Substitutions in a minibinder against a Bet v I/Major latex protein

The binder covers a β-strand and a neighboring helix on its target, a Bet v I/Major latex protein domain-containing protein from rosids. All structures and outcomes here come from computation, not from experiment.

Target sequence: MAQLKKLQAQTEIKSSADKFYEILRSKAYLIPKICPNYVKDIRVLQGDWDTVGSLRVWTYVAGNSETVKETMEAIDEKSRRITFNMLEGEIMNYYKSYKLSMEVASMGKGSLVKWTVEYEKQNEEISPPHKYLEFLVNFSKSIDAYLLTNKAEHQFDE

Starting minibinder, 74 residues: MSLLERLRSNDRFRIYDLPDSEGIIDGGYAYLVVPASESVEEARALLSEEDVIIVTVEDEDLDEYVASFEAELQ

Backbone model:
Amino acid sequence: MAQLKKLQAQTEIKSSADKFYEILRSKAYLIPKICPNYVKDIRVLQGDWDTVGSLRVWTYVAGNSETVKETMEAIDEKSRRITFNMLEGEIMNYYKSYKLSMEVASMGKGSLVKWTVEYEKQNEEISPPHKYLEFLVNFSKSIDAYLLTNKAEHQFDE
Amino acid sequence: MSLLERLRSNDRFRIYDLPDSEGIIDGGYAYLVVPASESVEEARALLSEEDVIIVTVEDEDLDEYVASFEAELQ
């Protein structure tokens, strides 16, 4: 029977929590350049890159190339948490609902990234979202590598 | 006893490899599955290992989640 399930995956990174958070929070337009092997394109359909309720379409690689339309549903600046709700795309062929939260906090000399997935399977034969968890880990490590390489004090951004 | 040996001897934890059948990741990830009621602090030393994912699941979902790997491991 379809039931709401919850998973949390953790990844340690070496870069600061603030800088990692900033990429997802307000600078997602950089992501296709940061992670070209995993994220091919992101487009804003409604709202802005930093606005709760914005609607975005990602073209990304999770096994195969896929698209997903998502909305940035909630932000908690104090905890560096962002919640995305998946609305349309190949991932919705497997799941009736899929909500993704990212939280990043300082840990030791680096940071800990926590991804929380709340999902409901289309049917009992569907597996948990392992390939999408693996995407999130690779994605997080790619952003970390970018941030470590690009610590220059005069980064150009918009 | 190493951290991995301690975790393997506790029947509340599971360590799995997931084959790269989807082409997402070169090589497989080892999944360390932890019930939500348990502390993950002992497992955090493994976060620096490149191919380990620590996954927390709700206690009532643990058996179902673990079973999802058994068909792949044979």
């Amino acid at each position: 029977m379809a039931q709401l399930k919850k998973l949390q995956a953790q990844t340690e990174i070496k870069s600061s929590a603030d800088k990692f958070y900033e990429i997802l929070r307000s600078k997602a337009y950089l992501i296709p350049k940061i992670c070209p092997n995993y994220v091919k394109d992101i487009r804003v359909l409604q709202g802005d890159w930093d606005t709760v309720g914005s609607l975005r379409v990602w073209t990304y690689v999770a096994g195969n190339s896929e698209t997903v339309k998502e909305t940035m549903e909630a932000i908690d600046e104090k905890s560096r948490r962002i919640t995305f709700n998946m609305l349309e795309g190949e991932i919705m062929n497997y799941y009736k609902s899929y909500k993704l939260s990212m939280e990043v906090a300082s840990m030791g000399k680096g940071s800990l990234v926590k991804w929380t997935v709340e999902y409901e399977k289309q049917n009992e034969e569907i597996s948990p979202p392992h390939k999408y968890l693996e995407f999130l880990v690779n994605f997080s490590k790619s952003i970390d590598a970018y941030l470590l390489t690009n610590k220059a004090e005069h980064q150009f951004d918009e | 006893m190493s951290l991995l040996e301690r975790l393997r001897s506790n029947d509340r934890f599971r360590i799995y490899d997931l084959p790269d059948s989807e082409g997402i990741i070169d090589g497989g990830y080892a999944y360390l599955v932890v019930p939500a009621s348990e502390s993950v602090e002992e497992a955090r030393a493994l976060l620096s290992e490149e191919d380990v994912i620590i996954v927390t699941v709700e206690d009532e979902d643990l058996d179902e989640y673990v079973a999802s790997f058994e068909a792949e491991l044979q």

The strand includes target Leu7, Gln8 and Gln10, and the helix includes target His130, Glu134 and Val137. Target residues are always identified as such; all others are the binder's. Each mutant is made from, and compared with, the best design so far.

1. Q: Leu18 touches target His130, Ile24 target Lys131 and Glu134, and Tyr29 target Glu134, Val137 and Asn138, while Glu58 grazes target Lys6. What does L18P+I24H+Y29L+E58R do?
A: Predicted binding is about the same, and the starting design stays. Pro18 and His24 lose contact, Leu29 keeps only target Val137, and Arg58 nears the like-charged target Lys5. Gains elsewhere, including a salt bridge from Asp51 to target Lys141, may compensate.

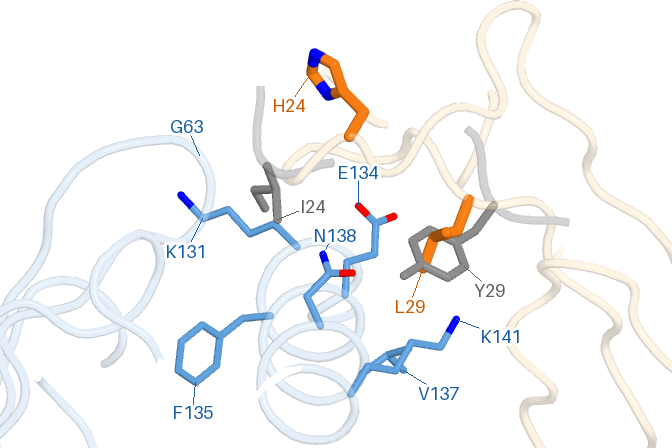
Y29L and I24H near target Lys131, Glu134 and Val137, with old side chains gray, new ones orange and target residues blue. Only one of the repeated predictions is pictured each time, with dashes for its possible hydrogen bonds; the discussion ignores those that don't recur across predictions.

2. Q: In the binder's third helix, Ser68 rests on target Pro128 and Phe69 on target His130. How does S68Y+F69S fare?
A: It is far less likely to bind, by the model, and has no reliable placement. Tyrosine may crowd the target's proline, while serine may leave its histidine uncovered.

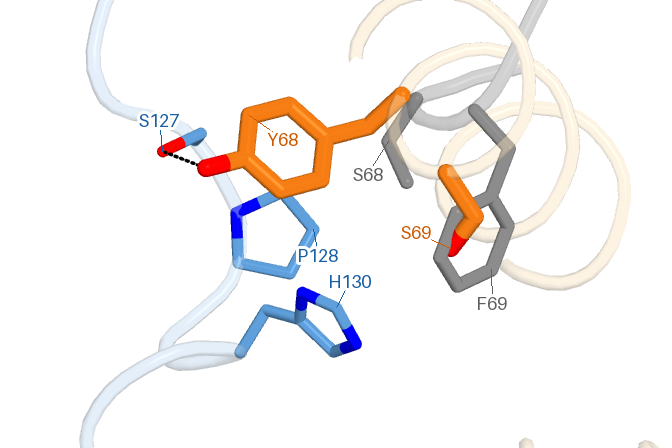
S68Y and F69S beside target Ser127, Pro128 and His130.

3. Q: Ser48, in a loop, brushes target Glu12. What about S48Y?
A: It is computed to be roughly neutral and is not kept. Tyr48 lies against target Glu12 and Arg44 reaches target Met107, but Leu18 leaves target His130, perhaps an even trade.

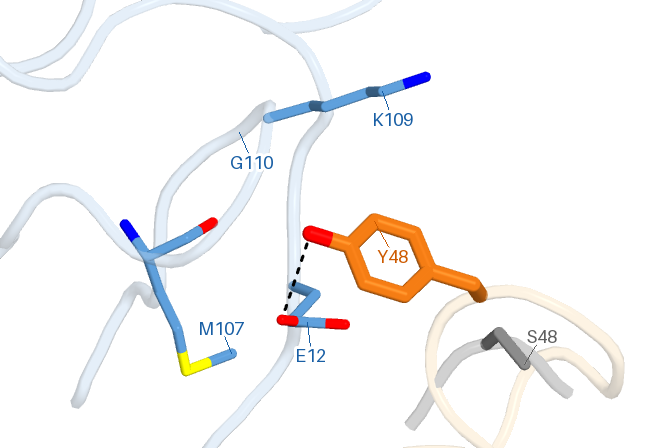
S48Y near target Glu12 and Met107.

4. Q: Along the binder's first strand, Glu22 meets target Lys131, Gly23 skims target Gly63, and Ile25 meets target Glu134. With loop residue Glu58 grazing target Lys6, what follows from E22N+G23Y+I25L+E58Y?
A: Predicted binding is much weaker, with no dependable bound arrangement. There may be no room for a ring in place of glycine, though no single substitution can be blamed.

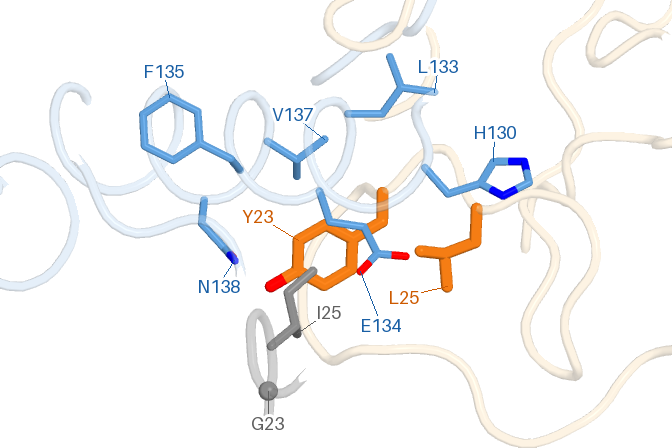
I25L and G23Y overlaid on the earlier design's pose, near target His130, Glu134 and Asn138.

5. Q: Ile54 pairs its backbone with target Gln10. Gly23 lightly contacts target Gly63, Arg44 target Gln10 and Leu112, and Glu58 target Lys6. Where does G23S+R44F+I54S+E58G lead?
A: The mutant underperforms badly in silico, and its position is uncertain. Serine favors a strand less than isoleucine does and glycine adds flexibility, so the pairing edge may loosen. Losing arginine's charge could also matter.

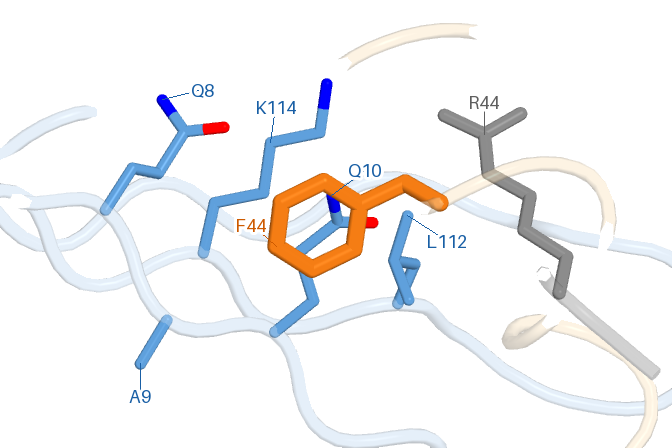
R44F overlaid on the earlier design's pose, near target Gln10 and Leu112.

6. Q: Val57 and Tyr65 share target Leu7, and Tyr65 also contacts target Pro128 and His130. Gly23 skims target Gly63, and Ile25 touches target Glu134. What comes of G23T+I25H+V57Q+Y65W?
A: It is computed to be very unfavorable, and no convincing complex emerges. Glutamine puts a polar group against a hydrocarbon, and tryptophan may be too bulky to reproduce tyrosine's hydrogen bond to target His130.

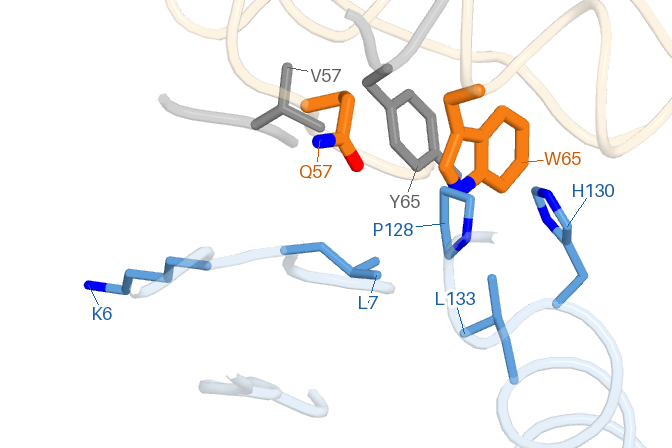
Y65W and V57Q near target Leu7, Pro128 and His130.

7. Q: Thr56, in the binder's third strand, pairs its backbone with target Gln8. What does T56V do?
A: It outperforms in silico and becomes the best design so far. The pairing persists as the binder shifts: Arg44 engages target Gln10 and Met107, and the Gly23 backbone bonds to target Tyr38, while Leu18 and Tyr29 lose contacts on the target helix. Valine keeps the branched shape that suits strands, and replacing the hydroxyl with a methyl may make burial easier.

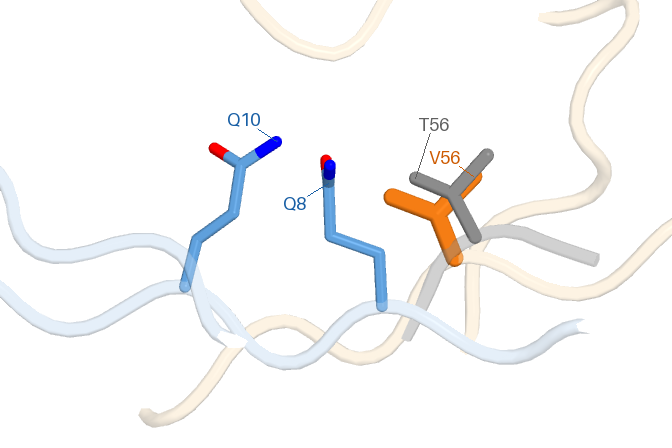
T56V beside target Gln8 and Gln10.

8. Q: Tyr31, in the binder's second strand, now has no consistent target contact. How does Y31F compare?
A: Predicted binding is essentially unchanged, so tyrosine stays. Phe31 also lacks a steady partner, suggesting that the hydroxyl matters little in this arrangement. The bond from Gly23 to target Tyr38 disappears.

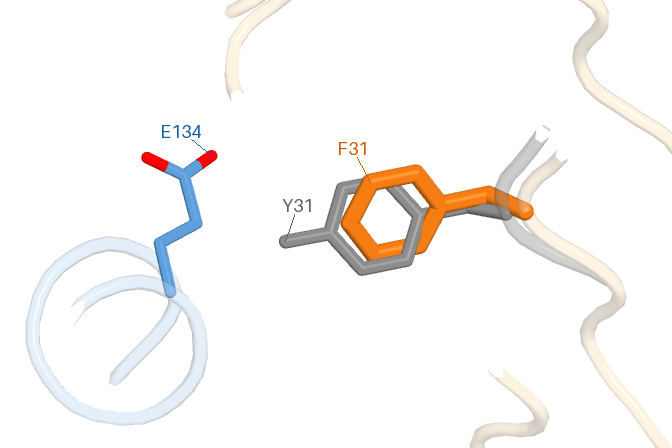
Y31F near target Glu134.

9. Q: Val57 sits against target Leu7 and Phe69 against target His130, while Asn10 and Glu38 have no regular target partners. What happens with N10H+E38T+V57L+F69V?
A: Predicted binding is stronger, and all four substitutions carry forward. The binder shifts again, with Val69 still on target His130 and Leu57 only brushing target Lys6 and Leu7. Asp26 gains a hydrogen bond to target His130 but approaches the like-charged target Glu134. The smaller valine may permit this seating, though this mutant alone cannot assign credit.

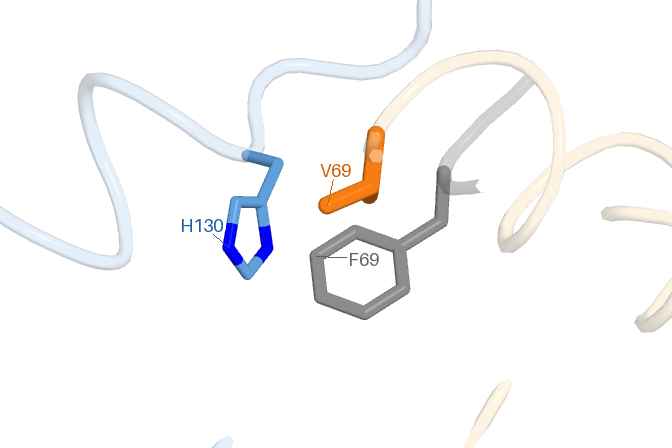
F69V beside target His130.

10. Q: Val40 grazes target Gln10, Arg44 forms a salt bridge with target Glu12, Glu60 forms one with target Lys121, and Tyr65 hydrogen-bonds to target His130. What about V40T+R44E+E60Y+Y65Q?
A: It is expected to hurt greatly, and the model cannot place the binder reliably. Removing the charges' complementarity along with an aromatic contact is a plausible cause.

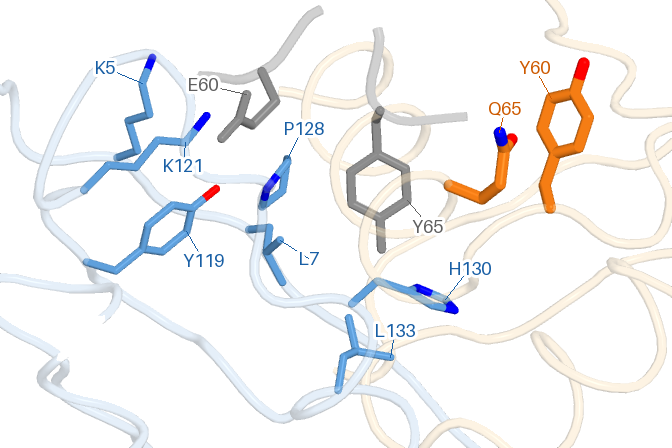
E60Y and Y65Q overlaid on the earlier design's pose, near target Lys121, Pro128 and His130.

11. Q: Val56 pairs with target Gln8, and Glu60 bonds to target Tyr119 and Lys121. How does V56H+E60I fare?
A: Predicted binding is far weaker, with no clear docking position. Isoleucine cannot replace the carboxylate's polar bonds, and histidine may disturb the paired strand.

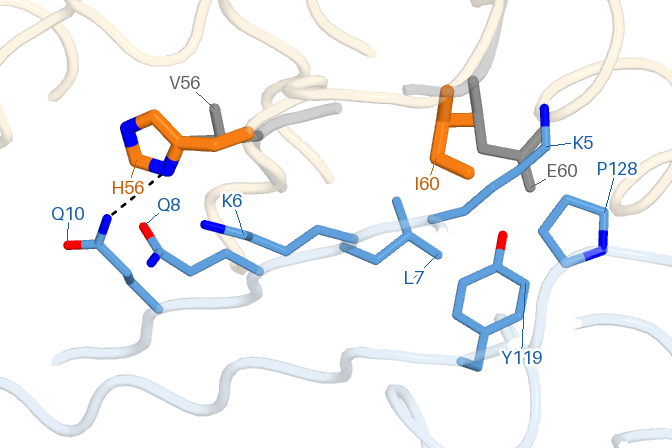
E60I and V56H near target Lys5, Gln8 and Tyr119.

12. Q: Val69 rests on target His130. What does V69F, restoring the starting residue, do?
A: The reversal is computed to be strongly unfavorable and leaves the complex ill-defined. This isolates position 69: the ring that the starting design accommodates apparently no longer fits the shifted interface.

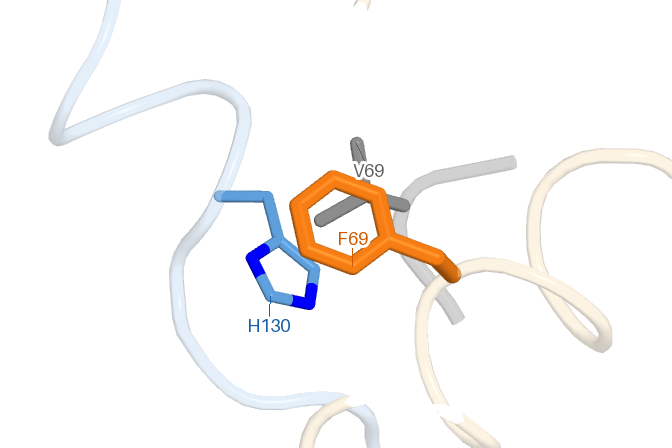
V69F beside target His130.

13. Q: Gly27 skims target Glu134, Tyr31 now covers target His130, Leu133 and Val137, Asp59 bonds to target Lys5 and Lys6, and Val69 touches target His130. What follows from G27H+Y31I+D59F+V69I?
A: The mutant is much less likely to bind, by the model, and its contacts are uncertain. Phenylalanine cannot supply aspartate's side-chain hydrogen bond to the target backbone, and losing the ring at position 31 may add to the cost.

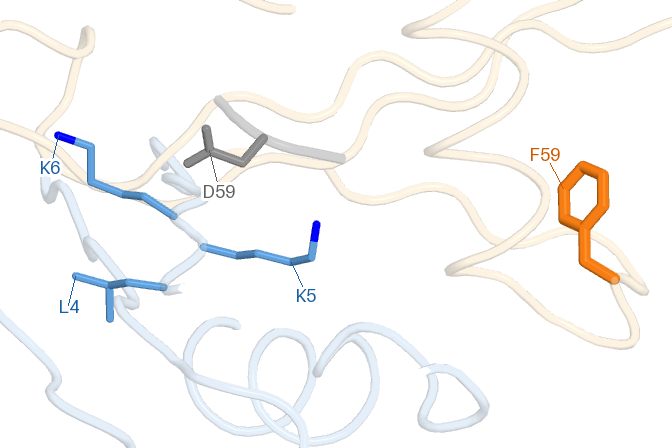
D59F overlaid on the earlier design's pose, near target Leu4, Lys5 and Lys6.

14. Q: Asp26 hydrogen-bonds to target His130 close to target Glu134, and Tyr31 lies on target His130, Leu133 and Val137. What comes of D26S+Y31F?
A: The pair is expected to help, and both substitutions are kept. Ser26 hydrogen-bonds to target His130 and Glu134, while Phe31 lies against those residues and target Val137. Turning charge repulsion into a hydrogen bond is a likely benefit. Y31F alone is neutral in mutant 8, but the binder sits differently there, so it may still contribute here.

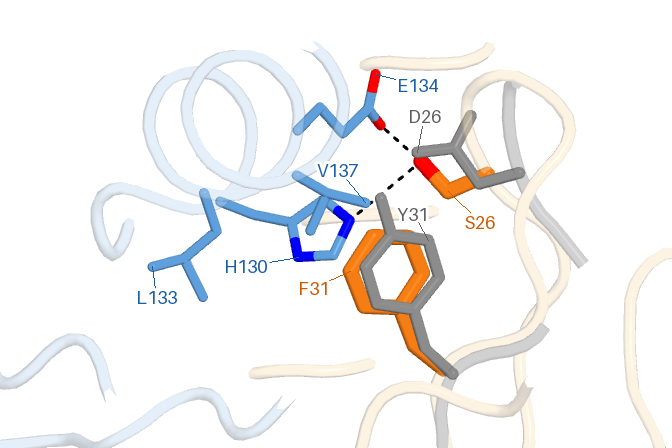
Y31F and D26S near target His130, Glu134 and Val137.

15. Q: Asp51 forms a salt bridge with target Lys141, as Glu60 does with target Lys121. How does D51T+E60V compare?
A: It underperforms by a wide margin in silico, without a trustworthy placement. Neither replacement is charged, which suggests that at least one of these acids helps locate the binder.

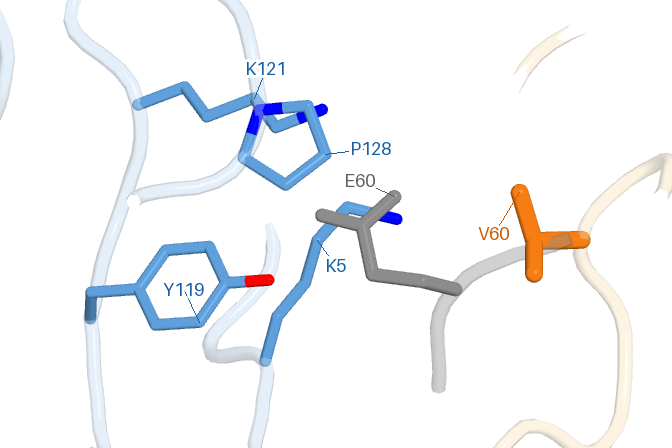
E60V overlaid on the earlier design's pose, near target Lys5, Tyr119 and Lys121.

16. Q: Phe31 covers target His130, Glu134 and Val137, and Glu60 bonds to target Tyr119 and Lys121. Val40 grazes target Gln10, and Glu72 target Ser127 and Lys131. What about F31P+V40A+E60W+E72D?
A: Predicted binding is much weaker, and no reliable complex forms in the model. Proline probably distorts the binder's second strand, and tryptophan cannot make the salt bridge.

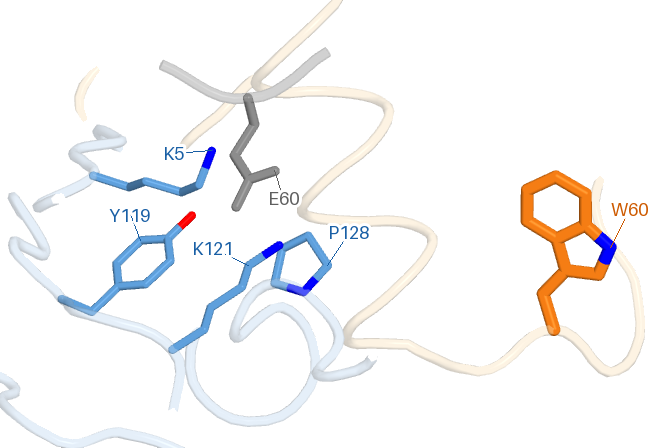
E60W overlaid on the earlier design's pose, near target Tyr119, Lys121 and Pro128.

17. Q: From the binder's second helix, Arg44 bonds to target Gln10 and Glu12 and lies against target Met107 and Leu112. What does R44D do?
A: This single substitution is computed to be highly unfavorable, leaving the binder's position in doubt. Aspartate is probably too short to reach these partners, and it brings negative charge toward target Glu12.

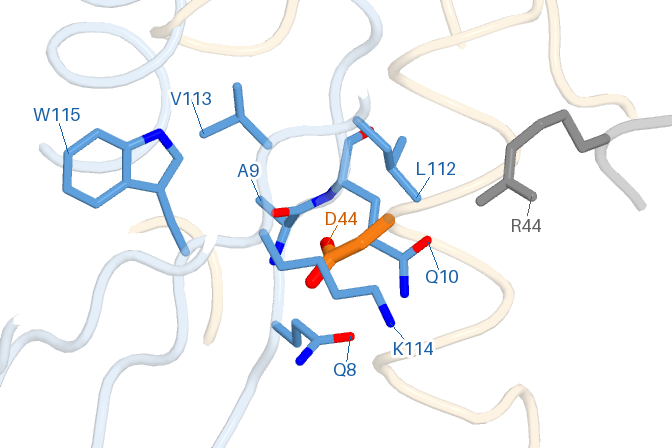
R44D overlaid on the earlier design's pose, near target Gln10 and Leu112.

18. Q: Ile53, in the binder's third strand, touches target Val137. Tyr65 rests on target Pro128 and His130, hydrogen-bonding to the latter. Where does I53S+Y65F lead?
A: It is expected to hurt severely. Ser53 trades target Val137 for a hydrogen bond to target Thr11, and Phe65 keeps its packing but loses its hydrogen bond. Ser26 and Phe31 also leave target His130. The hold on the helix seems to loosen, through either substitution or both.

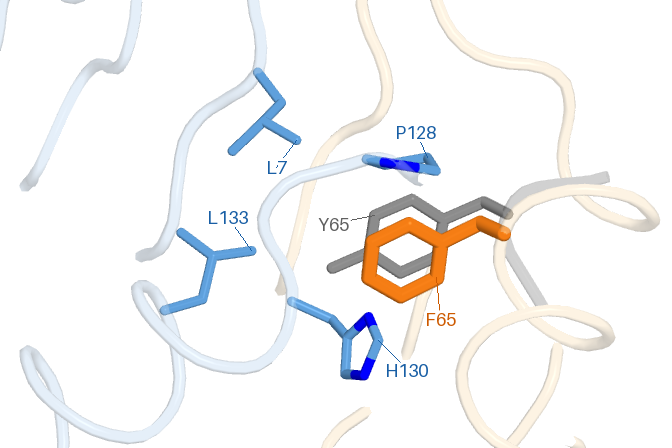
Y65F near target Leu7, Pro128 and His130.

The best design overall is mutant 14, which carries N10H+D26S+Y31F+E38T+T56V+V57L+F69V. Its predicted binding is far stronger than the starting design's, and its interface is modelled with confidence.

Final sequence: MSLLERLRSHDRFRIYDLPDSEGIISGGYAFLVVPASTSVEEARALLSEEDVIIVVLEDEDLDEYVASVEAELQ

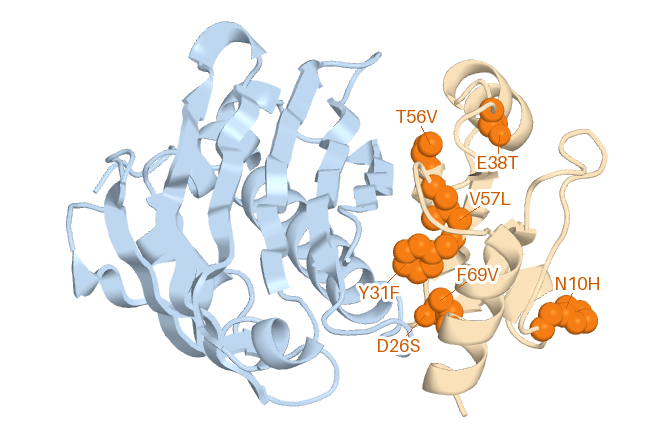
The whole final complex, with the target pale blue, the binder pale orange and side chains that differ from the start as orange spheres.

What does this target want from a binder? The predictions favor backbone pairing along its strand: Ile54 with target Gln10, Val56 with target Gln8, and Glu58 and Asp59 with target Lys6. Valine is preferred to threonine at position 56. Complementary charges flank this seam, with Arg44 facing target Glu12, Asp51 facing target Lys141, and Glu60 facing target Lys121. Of these three, only Arg44 is tested alone. Every mutant that replaces Glu60 fares much worse in silico, but each carries other changes.

On the target helix, the predictions favor hydrophobic cover from Tyr29, Phe31 and Ile53 around target Val137, and from Val55 on target Leu133. Around target His130, they favor a small, neutral hydrogen-bonding residue at position 26, a compact valine at 69, and probably both the ring and hydroxyl of Tyr65. They argue against an acid at position 44 and against restoring phenylalanine at 69 in the shifted interface. More tentatively, they discourage an acid beside target Glu134, removal of the acids facing the target's lysines, and residues that weaken the binder's strands.